Researcher: What surface of the target, HicA from Enterobacterales, does this nanobody cover?

Modeller: A largely hydrophobic patch where two helices meet neighbouring strands and loops, with polar groups around its rim. Every structure and outcome here comes from a prediction model, so real binding may differ.

Researcher: The target sequence is: MEIEYPNKESGCRRQKTLSDVFSRPINGSIKWSDIEALFTALGAEIHEREGSRIAVLLNGEKRIFHRPHPRPTTDKGAVNSIRIWLDSLGIKP

The starting binder is: DVQLVESGGGLVQPGGSLRLSCAASESIVSTSLIAWYRQGPGEQRELVAVITSAEYKRYADSVKGRFTISRDNAKNMVYLLMSNLRPEDTAVYYCNRINKEPWGQGTQVTVSS

Predicted starting complex, target first:
Amino acid sequence: MEIEYPNKESGCRRQKTLSDVFSRPINGSIKWSDIEALFTALGAEIHEREGSRIAVLLNGEKRIFHRPHPRPTTDKGAVNSIRIWLDSLGIKP
Amino acid sequence: DVQLVESGGGLVQPGGSLRLSCAASESIVSTSLIAWYRQGPGEQRELVAVITSAEYKRYADSVKGRFTISRDNAKNMVYLLMSNLRPEDTAVYYCNRINKEPWGQGTQVTVSS
Repeated sequence: MEIEYPNKESGCRRQKTLSDVFSRPINGSIKWSDIEALFTALGAEIHEREGSRIAVLLNGEKRIFHRPHPRPTTDKGAVNSIRIWLDSLGIKP
Repeated sequence: DVQLVESGGGLVQPGGSLRLSCAASESIVSTSLIAWYRQGPGEQRELVAVITSAEYKRYADSVKGRFTISRDNAKNMVYLLMSNLRPEDTAVYYCNRINKEPWGQGTQVTVSS
């Protein structure tokens, strides 16, 4: 039974992002925009905060991230935190 | 607090099918992850399938291709369609929000010839 995404192209990209978040060694080239799209595809609520901070709500839990600026890539520490969080929720590639 | 109630279990022959239902007593938080778990005799409870509010789905390797998780947002229901059932699928099946308590009573599935 196949995983269904709203759009085939979107689903492939979301699955790639999820795999990249779980990569070893930690992938430092993941665009933050792809992380946000992954969170949205997982049903998270994303709320903007001051100072480039965003709050991500998923499964009644909240995590605060700093949107990278000016570079588009996600800090390795943040990637590792996201991996640990998603793993704790049973979300794996 | 949300109460999740399992139903739809029963006795079925190998190769058969069952659909389990998970009914929420109150509205589920929109970001909640809902999962089916199972616990066989003398075993630890194991995760079987997960579904998010945006219908991302993930399955344990042992059930991929045979089980389908789905949800009906209008009815606050989550389902587990089990096909091609095997004796090793025999367990008490539970639905719950990921990492939340308490657990329901579960619904027994018995696969036996």

Numbering runs sequentially along each chain. How do they meet?

Modeller: In the binder's CDR1, S30 hydrogen-bonds to target E45, T31 touches E45, L57, L58 and N59, and L33 lies against L58, N59 and I91. In CDR2, T52 and Y56 cover target L42, while R58 reaches I91 and K92. In CDR3, I98 and N99 meet target L89 and S88, respectively.

Researcher: With that as the baseline, what does Y56→F do?

Modeller: It is predicted to improve binding and becomes the baseline. The tyrosine rests on target Y5 and L42, whereas phenylalanine contacts L18, L42 and I91. Dropping the hydroxyl probably suits these nonpolar neighbours. Binder R58 also gains a hydrogen bond to target Q15.

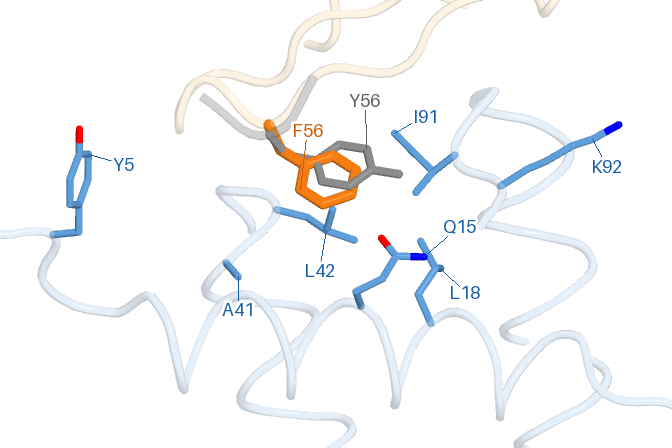
Y56→F, with the old side chain gray, the new one orange, and target residues including Y5, L18, L42 and I91 blue. Dashes in these pictures mark polar contacts in a single prediction; a bond that most other predictions lack is treated as absent in the text.

Researcher: What about S53→G + I98→A, in CDR2 and CDR3?

Modeller: This candidate is expected to be a weaker binder. A98 still touches target L89 but lacks isoleucine's backbone hydrogen bond to N59, and G53 only grazes L42. Binder K100 gains a salt bridge to target E61, while S30 and T31 lose contacts. Either mutation could be responsible.

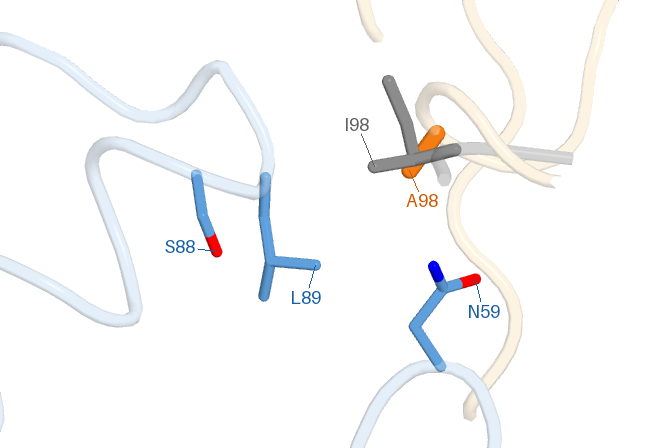
I98→A beside target N59, S88 and L89.

Researcher: And L33→Q + T52→D + I98→R, one in each CDR?

Modeller: Together they are predicted to impair binding severely, and no reliable complex emerges. The original side chains lie against target leucines, so polar or charged replacements plausibly carry a desolvation cost.

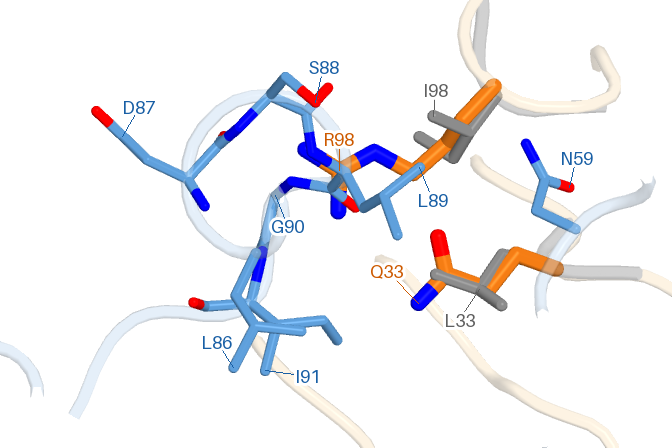
L33→Q and I98→R, laid onto the earlier pose, near target N59, L89 and I91.

Researcher: How does L33→F fare alone?

Modeller: It is predicted to impair binding. The ring keeps leucine's contacts with target L58, N59, L89 and I91, but binder S30 and T31 lose E45, and T31 loses L57. The extra bulk may displace CDR1 in this setting.

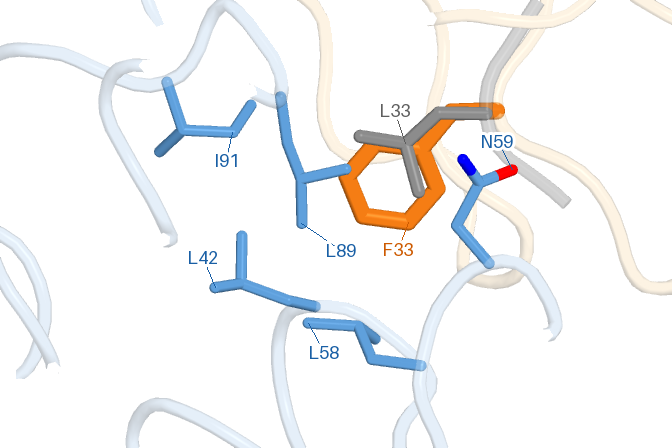
L33→F among target L58, N59, L89 and I91.

Researcher: What does S53→T do?

Modeller: That gives what is expected to be a much weaker binder. Both side chains merely brush target L42 and G43, yet the nanobody shifts and CDR1 loses E45 and L57. The local contacts do not explain so large an effect.

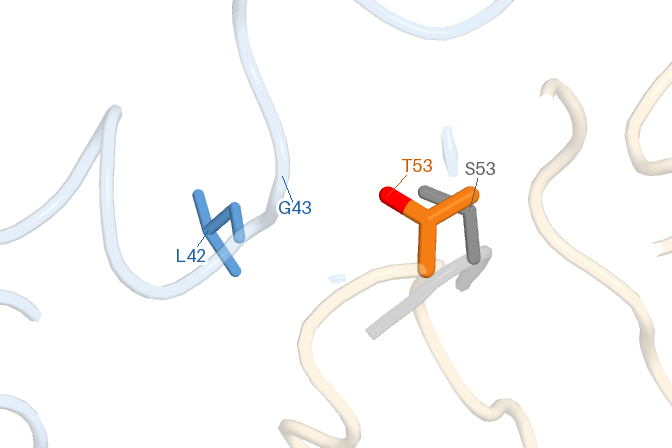
S53→T next to target L42 and G43.

Researcher: Suppose we take S53→G + N99→D.

Modeller: The pair is predicted to impair binding greatly. G53 stays peripheral, while D99 loses asparagine's hydrogen bond to the target S88 backbone, perhaps because aspartate cannot donate one. CDR1 also loses bonds to target E45 and N59, although binder R58 and K64 gain contacts near the target's N-terminus.

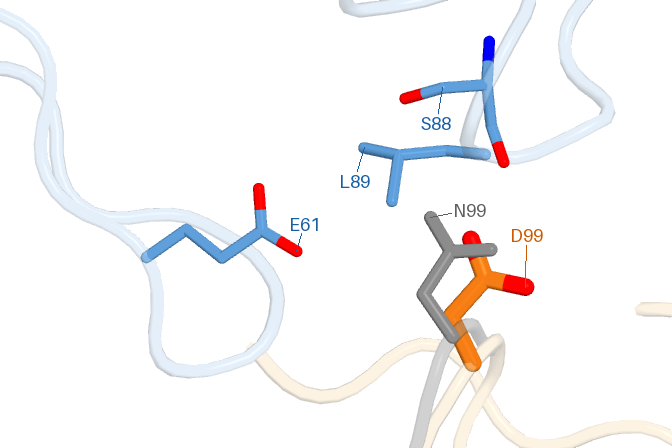
N99→D near target E61, S88 and L89.

Researcher: What happens with S30→E + I98→F + K100→R?

Modeller: A far weaker binder is expected, with no dependable pose. Glutamate at 30 could repel target E45, serine's former partner, and a ring at 98 might crowd L89. K100 hardly contacts the target to begin with. These effects cannot be separated.

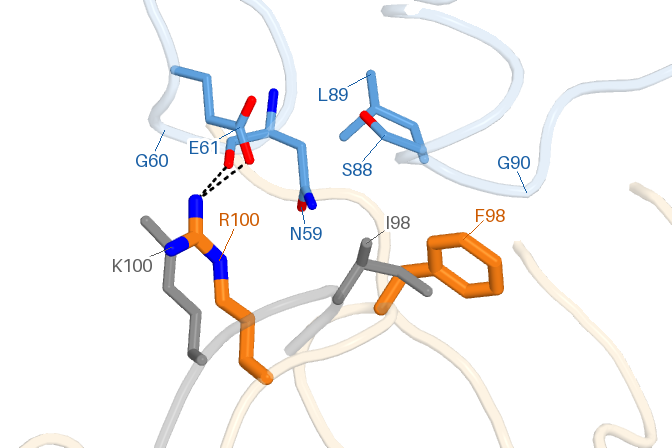
I98→F and K100→R near target N59, E61 and L89.

Researcher: And V50→M + T52→V + N99→H?

Modeller: This combination is predicted to impair binding sharply, and the pose moves. M50 reaches target G90 and V52 lies on L42 and I91, but valine has no hydroxyl to keep threonine's bond to the L42 backbone. H99 loses the bond to S88. The added packing apparently fails to compensate.

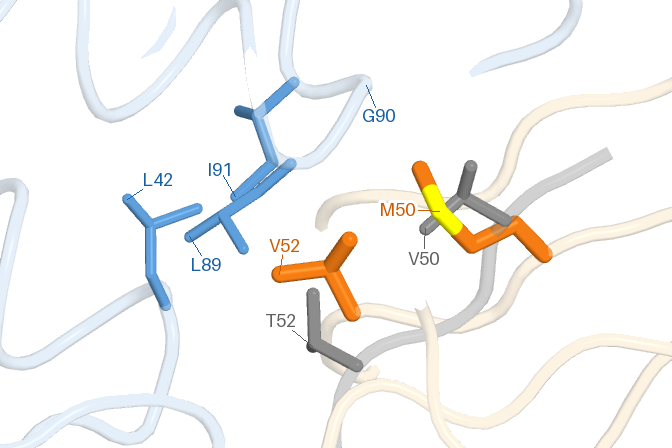
T52→V and V50→M beside target L42, G90 and I91.

Researcher: How about R58→Y + I98→V?

Modeller: The candidate is expected to be a much weaker binder. Y58 trades hydrogen bonds to target Q15 and the K92 backbone for packing against M1, I3, L42 and I91. V98 keeps isoleucine's contacts, while CDR1 loses E45 and L57. The ring may be the problem, but it is not isolated.

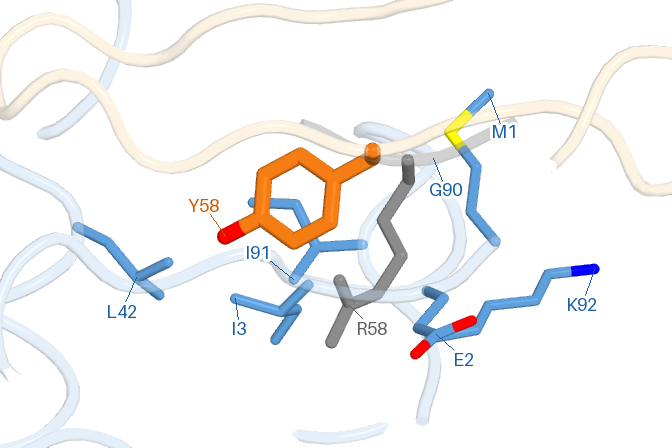
R58→Y among target M1, I3, L42, I91 and K92.

Researcher: What of L33→V + N99→M?

Modeller: They are predicted to impair binding heavily, leaving no trustworthy pose. Valine may be too short to span target L58, L89 and I91, and methionine cannot replace asparagine's side-chain bond to S88.

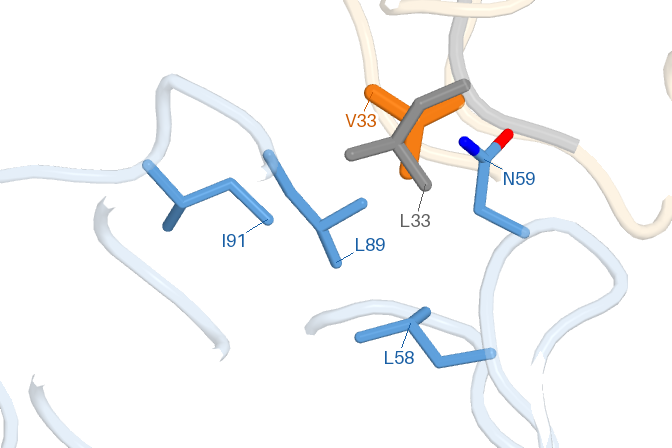
L33→V near target L58, N59, L89 and I91.

Researcher: And L33→F + S53→T + I98→V?

Modeller: This is expected to be a stronger binder, and all three mutations enter the baseline. F33 and T53 keep their predecessors' contacts, and V98 stays on target L89 without the bond to N59. CDR1 again loses E45 and L57, but binder K57 forms a backbone hydrogen bond with target E4, and R58 bonds to the G90 backbone. Since F33 and T53 each fare worse alone, the gain probably reflects a joint reseating toward the target's N-terminal strand.

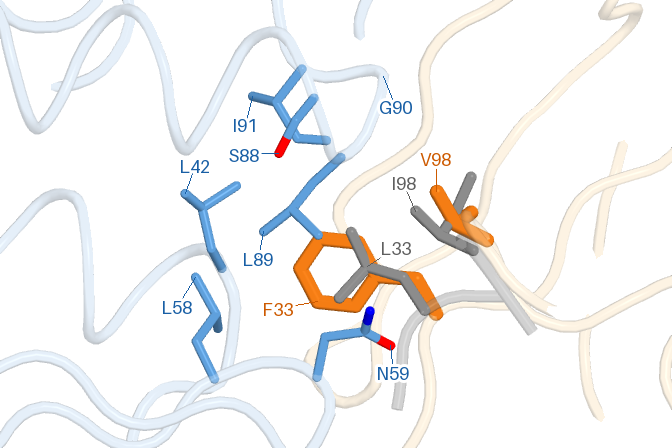
L33→F and I98→V against target L58, N59, L89 and I91.

Researcher: From there, what does T52→N + R58→I + Y59→H do in CDR2?

Modeller: It is predicted to impair binding substantially. N52 keeps the bond to target L42 but loses the packing. I58 touches M1 and I91 but gives up bonds to G90 and K92. H59 retains the backbone bond to E2 without tyrosine's packing on E2 and E4. Binder F33 also loses target L89, so the damage may be distributed.

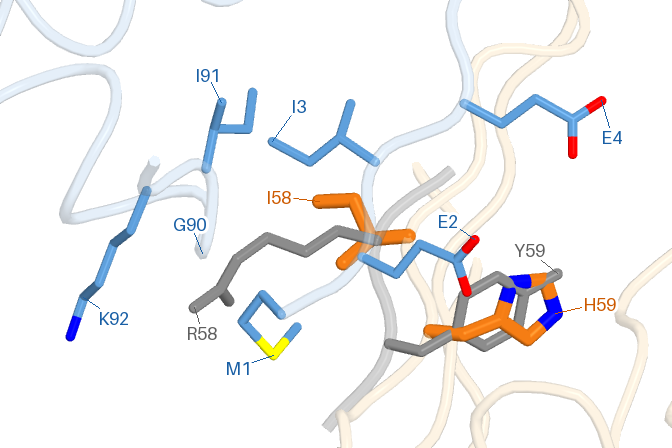
R58→I and Y59→H near target M1, E2, E4 and I91.

Researcher: What about F56→V?

Modeller: Valine is predicted to improve binding and joins the baseline. It keeps target Y5 and L42 while releasing I3 and I91. Binder A54 now settles against L42, though K57 loses a salt bridge to E4. A compact nonpolar side chain may let CDR2 sit closer.

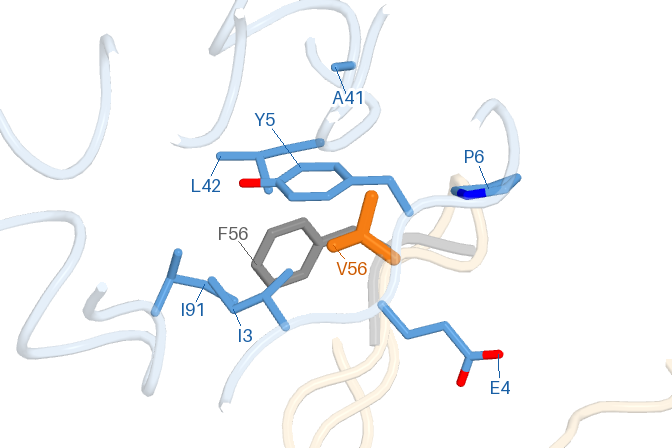
F56→V beside target I3, Y5, L42 and I91.

Researcher: And A54→Y, in the same loop?

Modeller: A far weaker binder is expected. Tyrosine lies on target A41 and G43 in place of L42, and binder T52 loses its bond to the L42 backbone. The ring probably pushes the loop away.

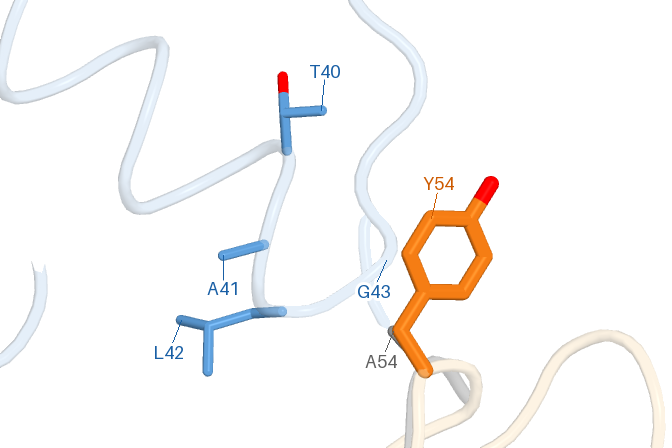
A54→Y near target A41, L42 and G43.

Researcher: What does the reversion V98→I do?

Modeller: Predicted binding is essentially unchanged, so valine stays. Both side chains contact target L89. Binder R58 and Y59 lose bonds to target G90 and E2, with little apparent cost. Valine alone therefore seems unlikely to explain the earlier triple mutant's gain.

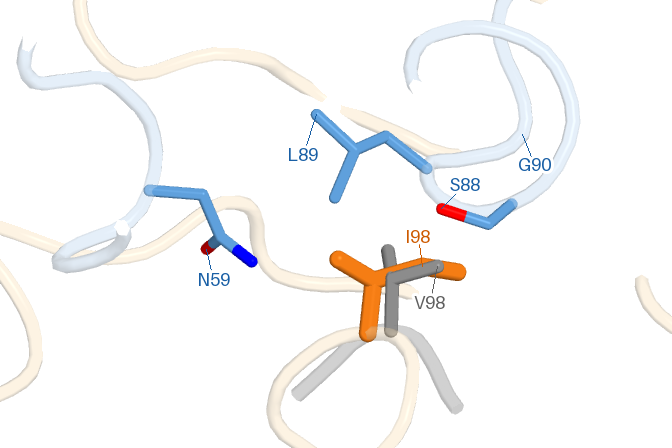
V98→I beside target N59, S88 and L89.

Researcher: How does K57→A + R58→A fare?

Modeller: It is expected to be a stronger binder and becomes the baseline. A57 keeps the bond to target E4, which needs only backbone atoms. A58 gives up arginine's packing and hydrogen bonds, barely reaching the target, while binder V50 comes against G90. Removing bulk and a positive charge near target K92 may help, but neither mutation is isolated.

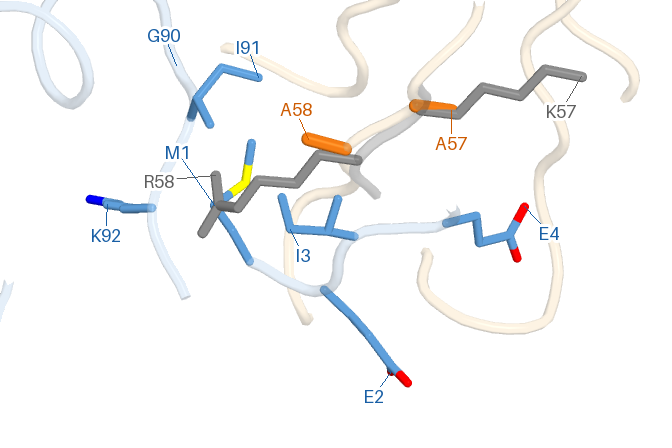
R58→A and K57→A near target I3, E4, G90 and K92.

Researcher: And Y59→F?

Modeller: It is predicted to leave binding about the same, so tyrosine stays. Either residue makes the backbone bond to target E2 and rests on E4, suggesting that the hydroxyl contributes little.

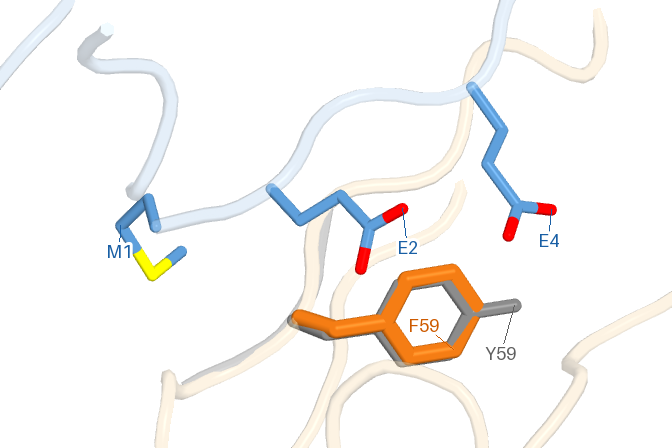
Y59→F beside target M1, E2 and E4.

Researcher: Which design is best overall?

Modeller: The one carrying L33→F + S53→T + Y56→V + K57→A + R58→A + I98→V. It is expected to be a much stronger binder than the start, and its interface is predicted with confidence.

Its sequence is: DVQLVESGGGLVQPGGSLRLSCAASESIVSTSFIAWYRQGPGEQRELVAVITTAEVAAYADSVKGRFTISRDNAKNMVYLLMSNLRPEDTAVYYCNRVNKEPWGQGTQVTVSS

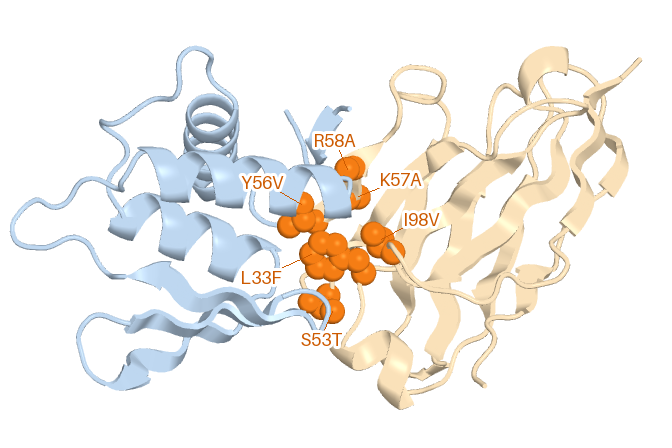
The final complex, with the target pale blue, the binder pale orange and side chains that differ from the start as orange spheres.

Researcher: So what does this target want from a binder?

Modeller: The predictions favor nonpolar cover for its hydrophobic patch: binder F33 over target L58, L89 and I91, valine or isoleucine at 98 on L89, and compact A54 and V56 around L42. F33 is favored only in combination, here with T53.

They also favor hydrogen bonds to the target's backbone. Binder T52 and N99 reach L42 and S88 with their side chains, T31 pairs with G60, and A57 and Y59 pair with E4 and E2. Alanines at 57 and 58 do well together, and either tyrosine or phenylalanine serves at 59.

The predictions disfavor bulk at 54, as well as combinations that put charges against the hydrophobic patch or remove the hydrogen-bond donors at 52 and 99. Extra contacts alone are a poor guide, since smaller CDR2 side chains appear to fit this surface better.